Mutating a nanobody against an antibiotic biosynthesis monooxygenase

The target is an antibiotic biosynthesis monooxygenase from the Cyanobacteriota/Melainabacteria group.

Target sequence: MSSSNGKPLCLIVKVKAVPGKELELKEVLTRMIEPTRQEPGCIAYQLYANEKSDTFFFYELWETAAHLDAHGKTEHYQRLVKERVGLVADGGENTRLEEVLV

Starting nanobody, numbered sequentially along the chain: QVQLVESGGGSVQAGGSLRLSCAASGRTISDYDVAWFRQAPGKERENVAVIKWFTGSTYYAESVKGRFTISRDNAKNTVYLQMNSLKPEDTAVYYCAALNNYFANPDDPSEYDYWGQGTQVTVSS

Here is the predicted structure of the unmutated complex.
């Protein structure tokens, strides 16, 4: 069942660029940021790059599973699905995270 | 890396039921979006049902809504497709497929990296 029972859902999405497509991929991914931050239930949505700038990471925090599911149906998400064709080298990796509390 | 093995296919009369299993090994199945696809002779492979990796949310092709149920048993590392009220039009080879790509279109078979060998389902009128 979803984590809607009080804890936000946290994930990292890793995306590696096809060699020579790093800047194009960065631009495509960057366009996700503002529309996603406007979505209901988006607590955090941040894009990072490794030092070489060929691998990108989204840090995402969502109120509920339903909000994350709705994110996948947005026009900006569907635009990304189309625009990333030919830009992403690997299928990517998605990692669910749990906050380590101190 | 993940290997998928389907089972549970067979022959059944129209109106009957079957449960397909997709057993995963090598990796944890709940790390993947998992879909059932089917392919009838002379037709394109089509999406039947999806279960999302993170949320466990489910999606179905319109032609099977209300009749088929996709589910996941993490303890057995297995995804199921319960098929009820079967029709001759459901006759096909059913394939389990897995995808670990957040940005993929789960309806598109070309997005899936890992596939089982398929299991035949035959529904007689």
């Amino acid at each position: 069942m979803s984590s809607s029972n009080g804890k936000p859902l946290c994930l990292i999405v890793k995306v590696k660029a096809v060699p020579g497509k790093e800047l194009e991929l960065k631009e495509v991914l960057t366009r996700m940021i503002e529309p996603t931050r406007q979505e209901p239930g988006c607590i955090a949505y941040q894009l990072y790059a490794n030092e070489k700038s060929d691998t990108f990471f989204f840090y995402e925090l969502w109120e509920t599973a339903a909000h994350l599911d709705a994110h996948g149906k947005t026009e900006h998400y569907q635009r990304l699905v189309k625009e990333r064709v030919g830009l992403v080298a690997d299928g990517g990796e998605n990692t669910r995270l749990e906050e380590v509390l101190v | 890396q993940v290997q998928l093995v389907e089972s549970g296919g067979g022959s059944v009369q129209a109106g009957g039921s079957l449960r397909l299993s997709c057993a995963a090994s090598g990796r944890t199945i709940s790390d993947y979006d998992v879909a059932w696809f089917r392919q009838a002779p002379g037709k394109e492979r089509e999406n039947v049902a999806v279960i999302k990796w993170f949320t466990g949310s489910t999606y179905y092709a319109e032609s099977v809504k209300g009749r088929f149920t996709i589910s996941r048993d993490n303890a057995k590392n297995t995804v199921y497709l319960q098929m009820n009220s079967l029709k001759p039009e459901d006759t096909a080879v059913y394939y389990c497929a897995a995808l670990n790509n957040y940005f993929a279109n789960p309806d598109d078979p070309s997005e899936y990296d890992y596939w089982g060998q398929g299991t035949q389902v035959t529904v007689s009128s």

All structures and outcomes described here are computed predictions, and none comes from an experiment.

Round 1 makes Gly56→Glu in the nanobody's CDR2 loop, where the glycine has no lasting contact with the target. The prediction is essentially unchanged, and the starting design remains the current lead. The glutamate finds no steady partner either, which probably explains why the added charge matters so little.

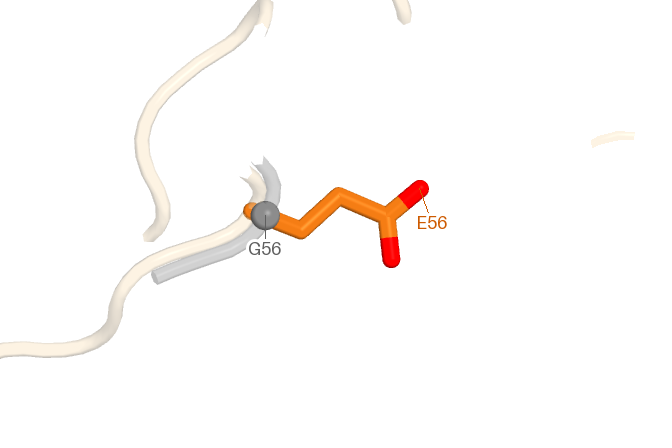
Gly56→Glu, with the old side chain gray and the new one orange; target residues are blue in the close-ups, though none is near enough to appear here. In every panel, a dashed line is a polar contact in that particular model; the text counts only contacts that most of the models share.

Round 2 tries Tyr59→His/Glu111→Met. Tyr59 in CDR2 rests against target Lys73, and Glu111 in CDR3 forms a salt bridge with target Arg84. The pair ranks level with the current lead and is not kept. His59 has no stable contact, Met111 only grazes target Val81 and Arg84, and binder Asn100 now meets target Glu93. Neither original interaction seems essential here.

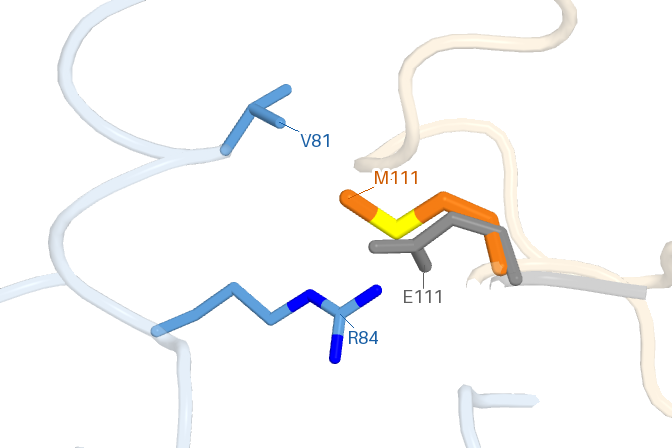
Glu111→Met beside target Val81 and Arg84.

Round 3 changes neighboring CDR2 aromatics, Trp53→Asn/Phe54→Leu. Trp53 lies over target Leu11, Asn94, Thr95 and Arg96, and Phe54 against target Leu9, Cys10, Leu11, Leu68 and Arg96. Predicted affinity holds steady, so the current lead stays. Asn53 hydrogen-bonds to target Asn94, and Leu54 touches target Leu11, Leu68, Asn94 and Arg96. CDR3 contacts shift too, with a new main-chain bond between binder Tyr102 and target Gly92. The polar contacts may offset the lost aromatic surface.

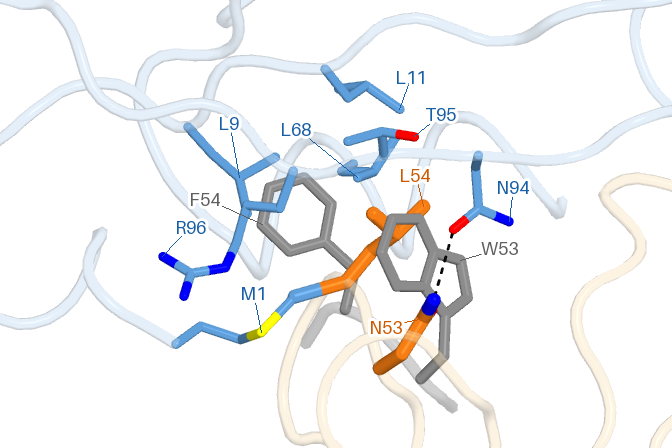
Trp53→Asn/Phe54→Leu among target residues including Leu9, Leu11, Leu68, Asn94 and Arg96.

Round 4 combines Phe54→Trp/Asn100→Tyr/Tyr102→His. Phe54 occupies the target's leucine patch, and Asn100 in CDR3 bonds to the backbone of target Asn94. Tyr102 contacts target Val13, Leu68 and Asn94, hydrogen-bonds to target Glu60 and His71, and reaches target Tyr77 through both packing and a main-chain bond. The variant comes out behind in the prediction and is dropped. It cannot be placed reliably on the target, so contacts offer no explanation. Crowding by the larger rings at 54 and 100 is possible, but no single mutation can be blamed.

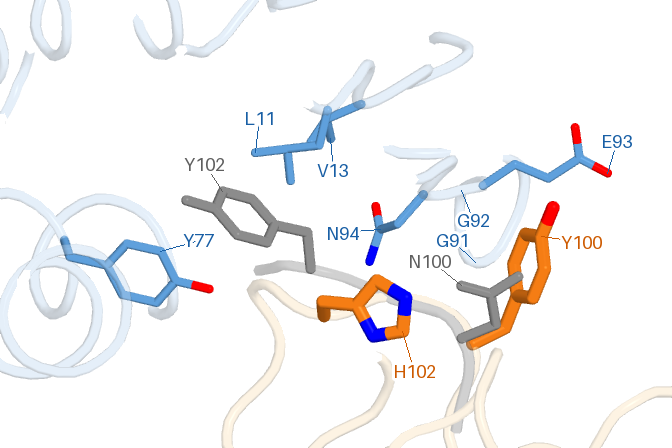
Asn100→Tyr/Tyr102→His laid onto the earlier design's pose, near target Leu11, Val13, Tyr77 and Gly91 through Asn94.

Round 5 makes Asn105→Val in CDR3, where the asparagine just brushes target Val81. The calculation has no real preference, and Asn105 stays. The valine makes no persistent contact and binder Phe103 loses touch with target Leu29, so the added hydrophobic surface apparently goes unused.

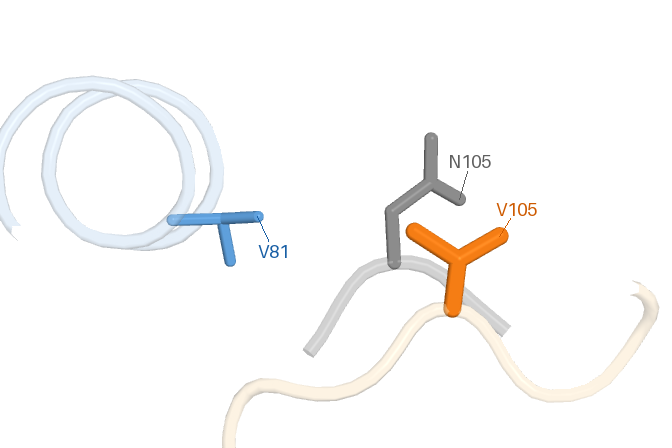
Asn105→Val near target Val81.

Round 6 takes Tyr102→His alone, replacing the ring that bonds to target Glu60 and His71. It ranks about the same as the current lead and is set aside. Histidine keeps only the contact with target Val13 and the main-chain bond to target Tyr77, while binder Trp53 leaves target Arg96. The tyrosine's network seems worth less than it looks, and this mutation by itself does not account for round 4.

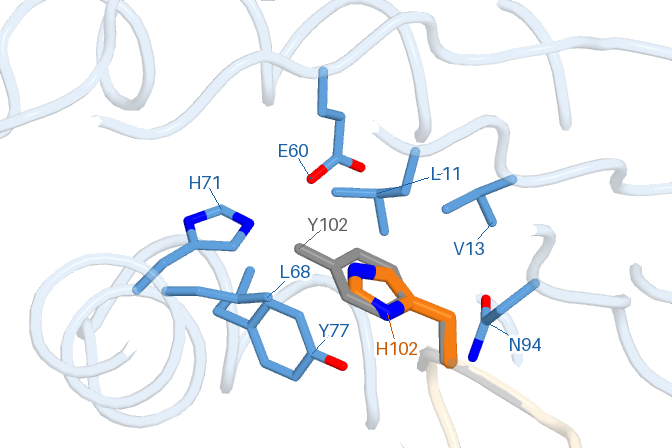
Tyr102→His with target Leu11, Val13, Glu60, Leu68, His71, Tyr77 and Asn94.

Round 7 introduces Ser57→Leu/Phe103→Leu. Ser57 in CDR2 hydrogen-bonds to target Asp69, and Phe103 in CDR3 sits in a hydrophobic pocket of target Val13, Val15, Leu29, Phe58, Tyr77 and Leu80. By the model, this variant is less likely to bind, and it is discarded. No dependable binding geometry emerges. Leucine cannot supply serine's hydroxyl and may fill the pocket less well than a ring, so either mutation could be responsible.

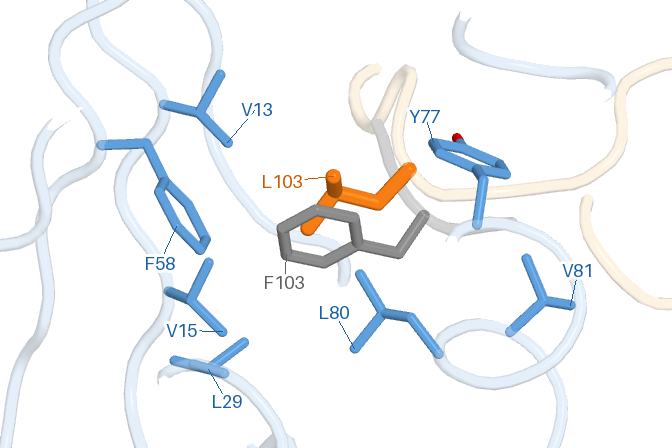
Phe103→Leu amid target Val13, Val15, Leu29, Phe58, Tyr77, Leu80 and Val81.

Round 8 is Ala104→Ser, at a CDR3 position in faint contact with target Val81 and Arg84. The ranking hardly moves, and alanine is retained. The serine only skims target Arg84, and its hydroxyl appears to find nothing to bond with.

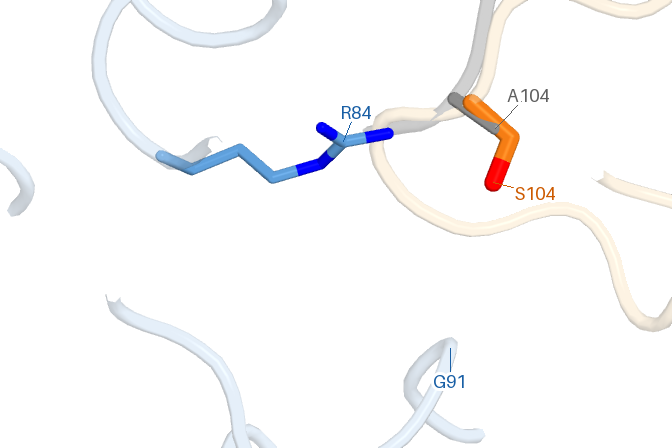
Ala104→Ser near target Arg84 and Gly91.

Round 9 shortens the acid paired with target Arg84, Glu111→Asp. The result is a tie in the prediction, leaving the current lead in place. Aspartate keeps the salt bridge, although binder Asn101 loses contact with target Gly91. The flexible arginine can presumably meet an acid of either length.

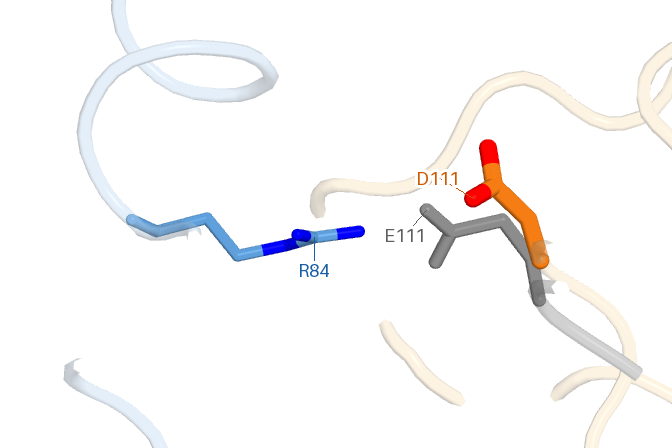
Glu111→Asp with target Arg84.

Round 10 isolates Phe54→Leu, on the patch around target Leu9, Leu11 and Leu68. Predicted affinity is about the same, and the mutation is not carried forward. Leu54 retains those leucines and target Arg96 but gives up target Cys10, suggesting that the patch does not require an aromatic ring.

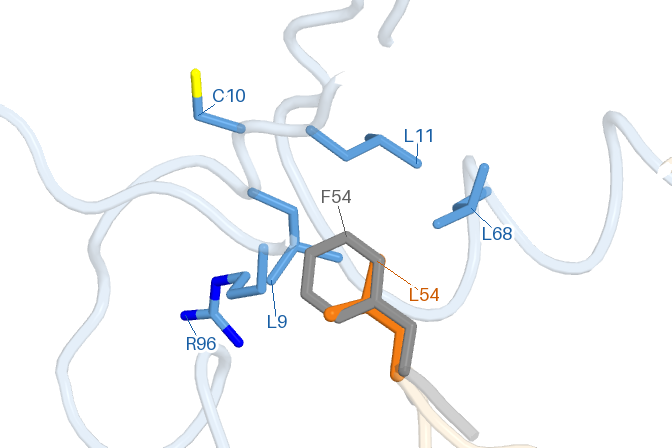
Phe54→Leu against target Leu9, Cys10, Leu11, Leu68 and Arg96.

Round 11 brings together Trp53→Tyr/Phe54→Ile/Tyr102→Ser. Trp53 covers target Leu11 and the strand from Asn94 to Arg96, Phe54 covers the leucine patch, and Tyr102 extends to target Glu60 and His71. The variant ranks better and becomes the current lead.

Tyr53 now hydrogen-bonds to the backbone of target Arg96. Ile54 keeps the leucine patch and bonds to that same arginine through its own main chain. Ser102 gives up the ring's contacts but keeps the bond to target Tyr77 and adds bonds to target Asn94 and the Gly92 backbone. Nearby, binder Asn100 gains target Glu93 and binder Phe103 loses target Phe58. Smaller side chains may let both loops bond more closely along this stretch of the target, though the credit belongs to the mutations as a group.

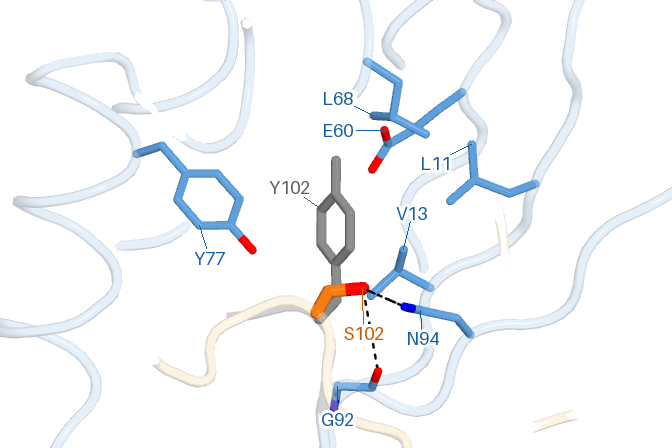
Tyr102→Ser with target Leu11, Val13, Glu60, Leu68, Tyr77, Gly92 and Asn94.

Round 12 swaps isomers, Ile54→Leu, where the isoleucine touches target Leu9, Leu11, Leu68, Asn94 and Arg96. Predicted affinity falls, so Ile54 stays. Leucine preserves the main-chain bond to target Arg96 but no longer reaches target Leu9. That contact also vanished in round 3 without a net penalty, and leucine matched phenylalanine in round 10. The likely lesson is therefore narrow: isoleucine's beta-branched shape seems to fit better in this remodelled interface.

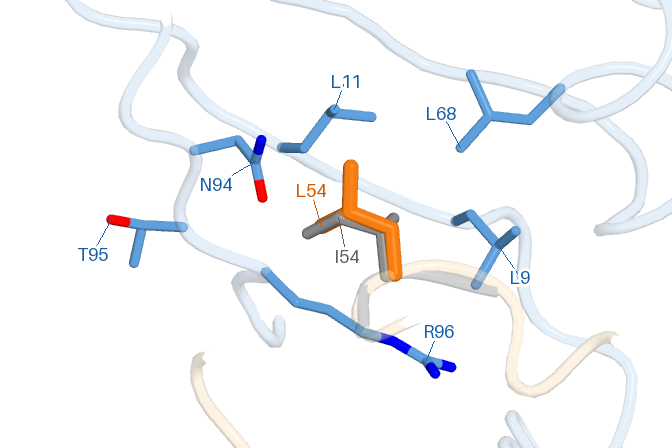
Ile54→Leu among target Leu9, Leu11, Leu68, Asn94, Thr95 and Arg96.

Round 13 makes Asn101→Arg in CDR3, where the asparagine has only glancing contact with target Gly91, Gly92 and Asn94. The calculation favors it, and Arg101 joins the current lead. The arginine lies against target Gly91 and hydrogen-bonds to the backbone of target Asp90. Binder Ser102 trades its bond to target Tyr77 for bonds to the target backbone at Lys14, Gly91 and Glu93, while binder Tyr53 loses target Asn94. The longer side chain may help seat CDR3 along this target loop, so part of the benefit could be indirect.

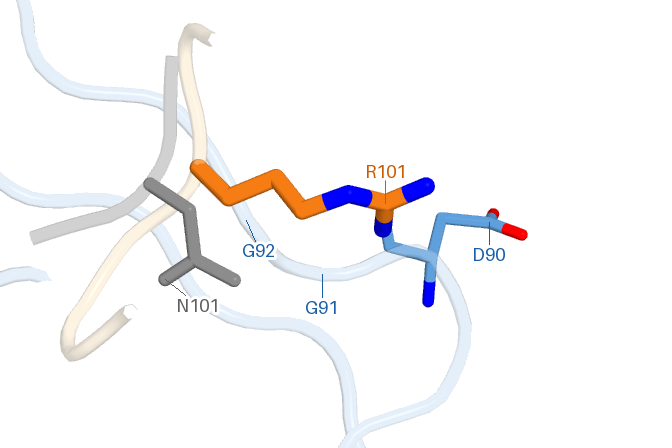
Asn101→Arg beside target Asp90, Gly91 and Gly92.

Round 14 tries Tyr53→Gln/Gly56→Glu. Tyr53 contacts target Thr95 and Arg96, bonding to the latter's backbone, and Gly56 has no regular partner. The pair comes out ahead in the prediction, and both mutations are carried forward. Gln53 sits against target Asn94 and bonds to its backbone, whereas Glu56 merely grazes target Met1. In CDR3, the Phe103 main chain gains a bond to target Tyr77 and Asn105 gains one to target Gln78, while Asn100 and Ser102 lose their bonds to the backbone of target Asn94 and Lys14, respectively. Glutamine is the likelier contributor, since Gly56→Glu alone was neutral in round 1, although that was in a different background.

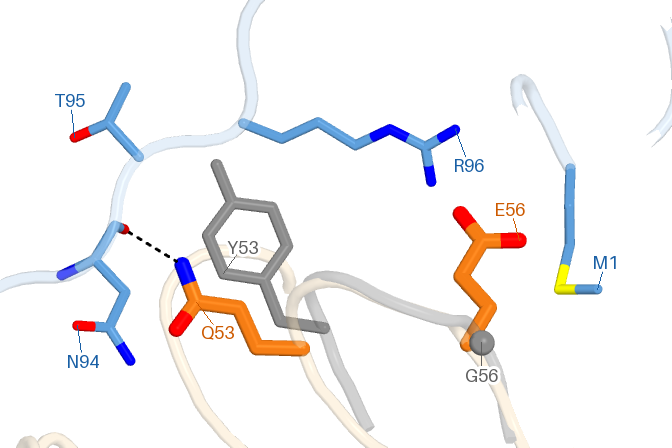
Tyr53→Gln/Gly56→Glu with target Met1, Asn94, Thr95 and Arg96.

Round 15 makes Gln53→Leu, replacing the amide that bonds to the backbone of target Asn94. The calculation disfavors the mutation, and glutamine is kept. Leucine still touches that asparagine but cannot form the hydrogen bond. With the other contacts unchanged, this suggests that the bond is much of what Gln53 contributes.

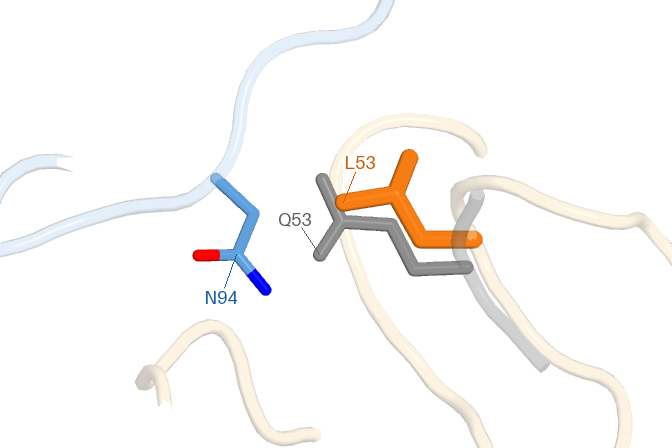
Gln53→Leu next to target Asn94.

Round 16 alters CDR2 with Glu56→Tyr/Ser57→Gly/Tyr59→Phe. In the current lead, Glu56 is at the edge of contact with target Met1, and Ser57 and Tyr59 both hydrogen-bond to target Asp69. The model finds the variant about equally likely to bind, and it is not adopted. Tyr56 leans on target Met1 and Phe59 on target Asp69, which Gly57 scarcely reaches. Binder Arg101 comes near the like charge of target Arg84, and binder Ser102 loses its bonds to target Gly91 and Glu93. New packing may balance these costs, or the lost bonds may be worth little.

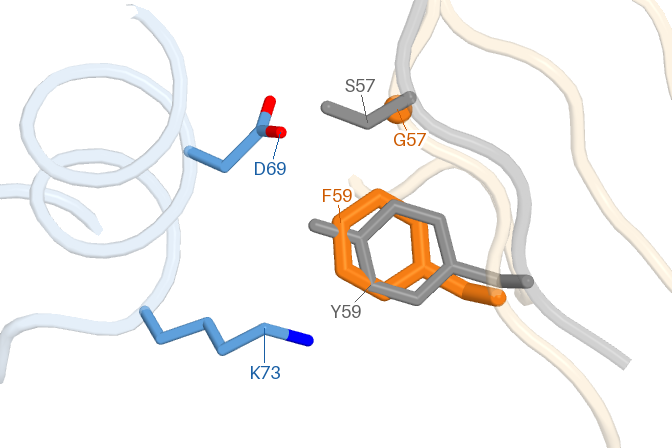
Ser57→Gly/Tyr59→Phe near target Asp69 and Lys73.

Round 17 makes Tyr59→Leu/Arg101→Tyr/Phe103→Tyr. Tyr59 bonds to target Asp69, Arg101 by now only brushes target Arg84, Gly91 and Asn94, and Phe103 fills the hydrophobic pocket. Predicted affinity neither rises nor falls appreciably, and the current lead stands. Leu59 loses steady contact, Tyr101 hydrogen-bonds to target Asp90, and Ser102 again lets go of target Gly91 and Glu93. Tyr103 stays in the pocket with its main-chain bonds intact, exchanging target Val15 and Leu29 for Val81. The pocket seems to accept another aromatic ring, though opposing effects could be cancelling.

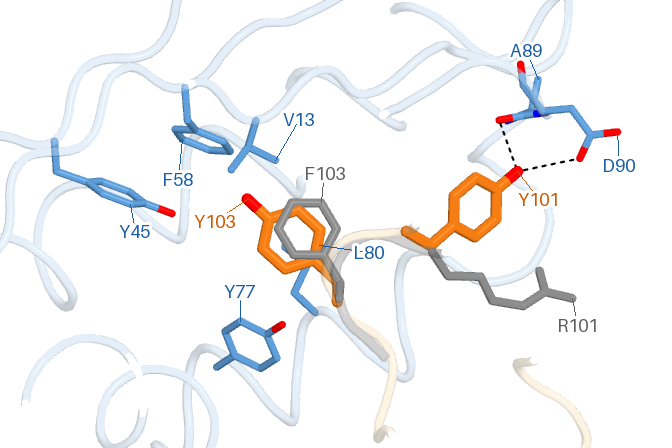
Arg101→Tyr/Phe103→Tyr among target residues including Val13, Phe58, Tyr77, Leu80 and Asp90.

The best design overall is the one from round 14, which differs from the start by Trp53→Gln/Phe54→Ile/Gly56→Glu/Asn101→Arg/Tyr102→Ser. It ranks far better than the starting nanobody, and its interface is predicted with moderate confidence.

Final sequence: QVQLVESGGGSVQAGGSLRLSCAASGRTISDYDVAWFRQAPGKERENVAVIKQITESTYYAESVKGRFTISRDNAKNTVYLQMNSLKPEDTAVYYCAALNRSFANPDDPSEYDYWGQGTQVTVSS

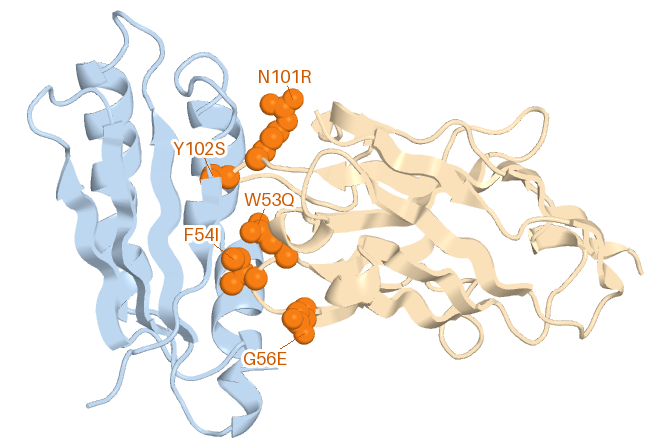
The whole final complex, with the target pale blue, the nanobody pale orange and the side chains that differ from the start as orange spheres.

Against this target, the predictions favor a binder that hydrogen-bonds along the target's Asp90 to Arg96 segment, especially its backbone, while covering the adjacent hydrophobic sites. In CDR2, that means a residue at 53 able to bond to the target backbone, such as glutamine, and isoleucine at 54 against target Leu9 and Leu11. In CDR3, the favored arrangement has a small polar serine at 102, although it only arrived in combination, and an aromatic ring at 103 in the pocket around target Val13, Phe58, Tyr77 and Leu80. Arginine is preferred to asparagine at binder position 101, even though its direct contacts are slight in the final model.

Binder Thr55, Ser57 and Tyr59 bond to target Asp69, binder Asn105 to target Gln78, and binder Glu111 to target Arg84. These contacts look more negotiable, since each of those residues except the untested Thr55 was replaced in some variant without a net change. In the improved interface, the predictions argue against leucine at 53 or 54. In the starting one, they disfavor the combinations Ser57→Leu/Phe103→Leu and Phe54→Trp/Asn100→Tyr/Tyr102→His.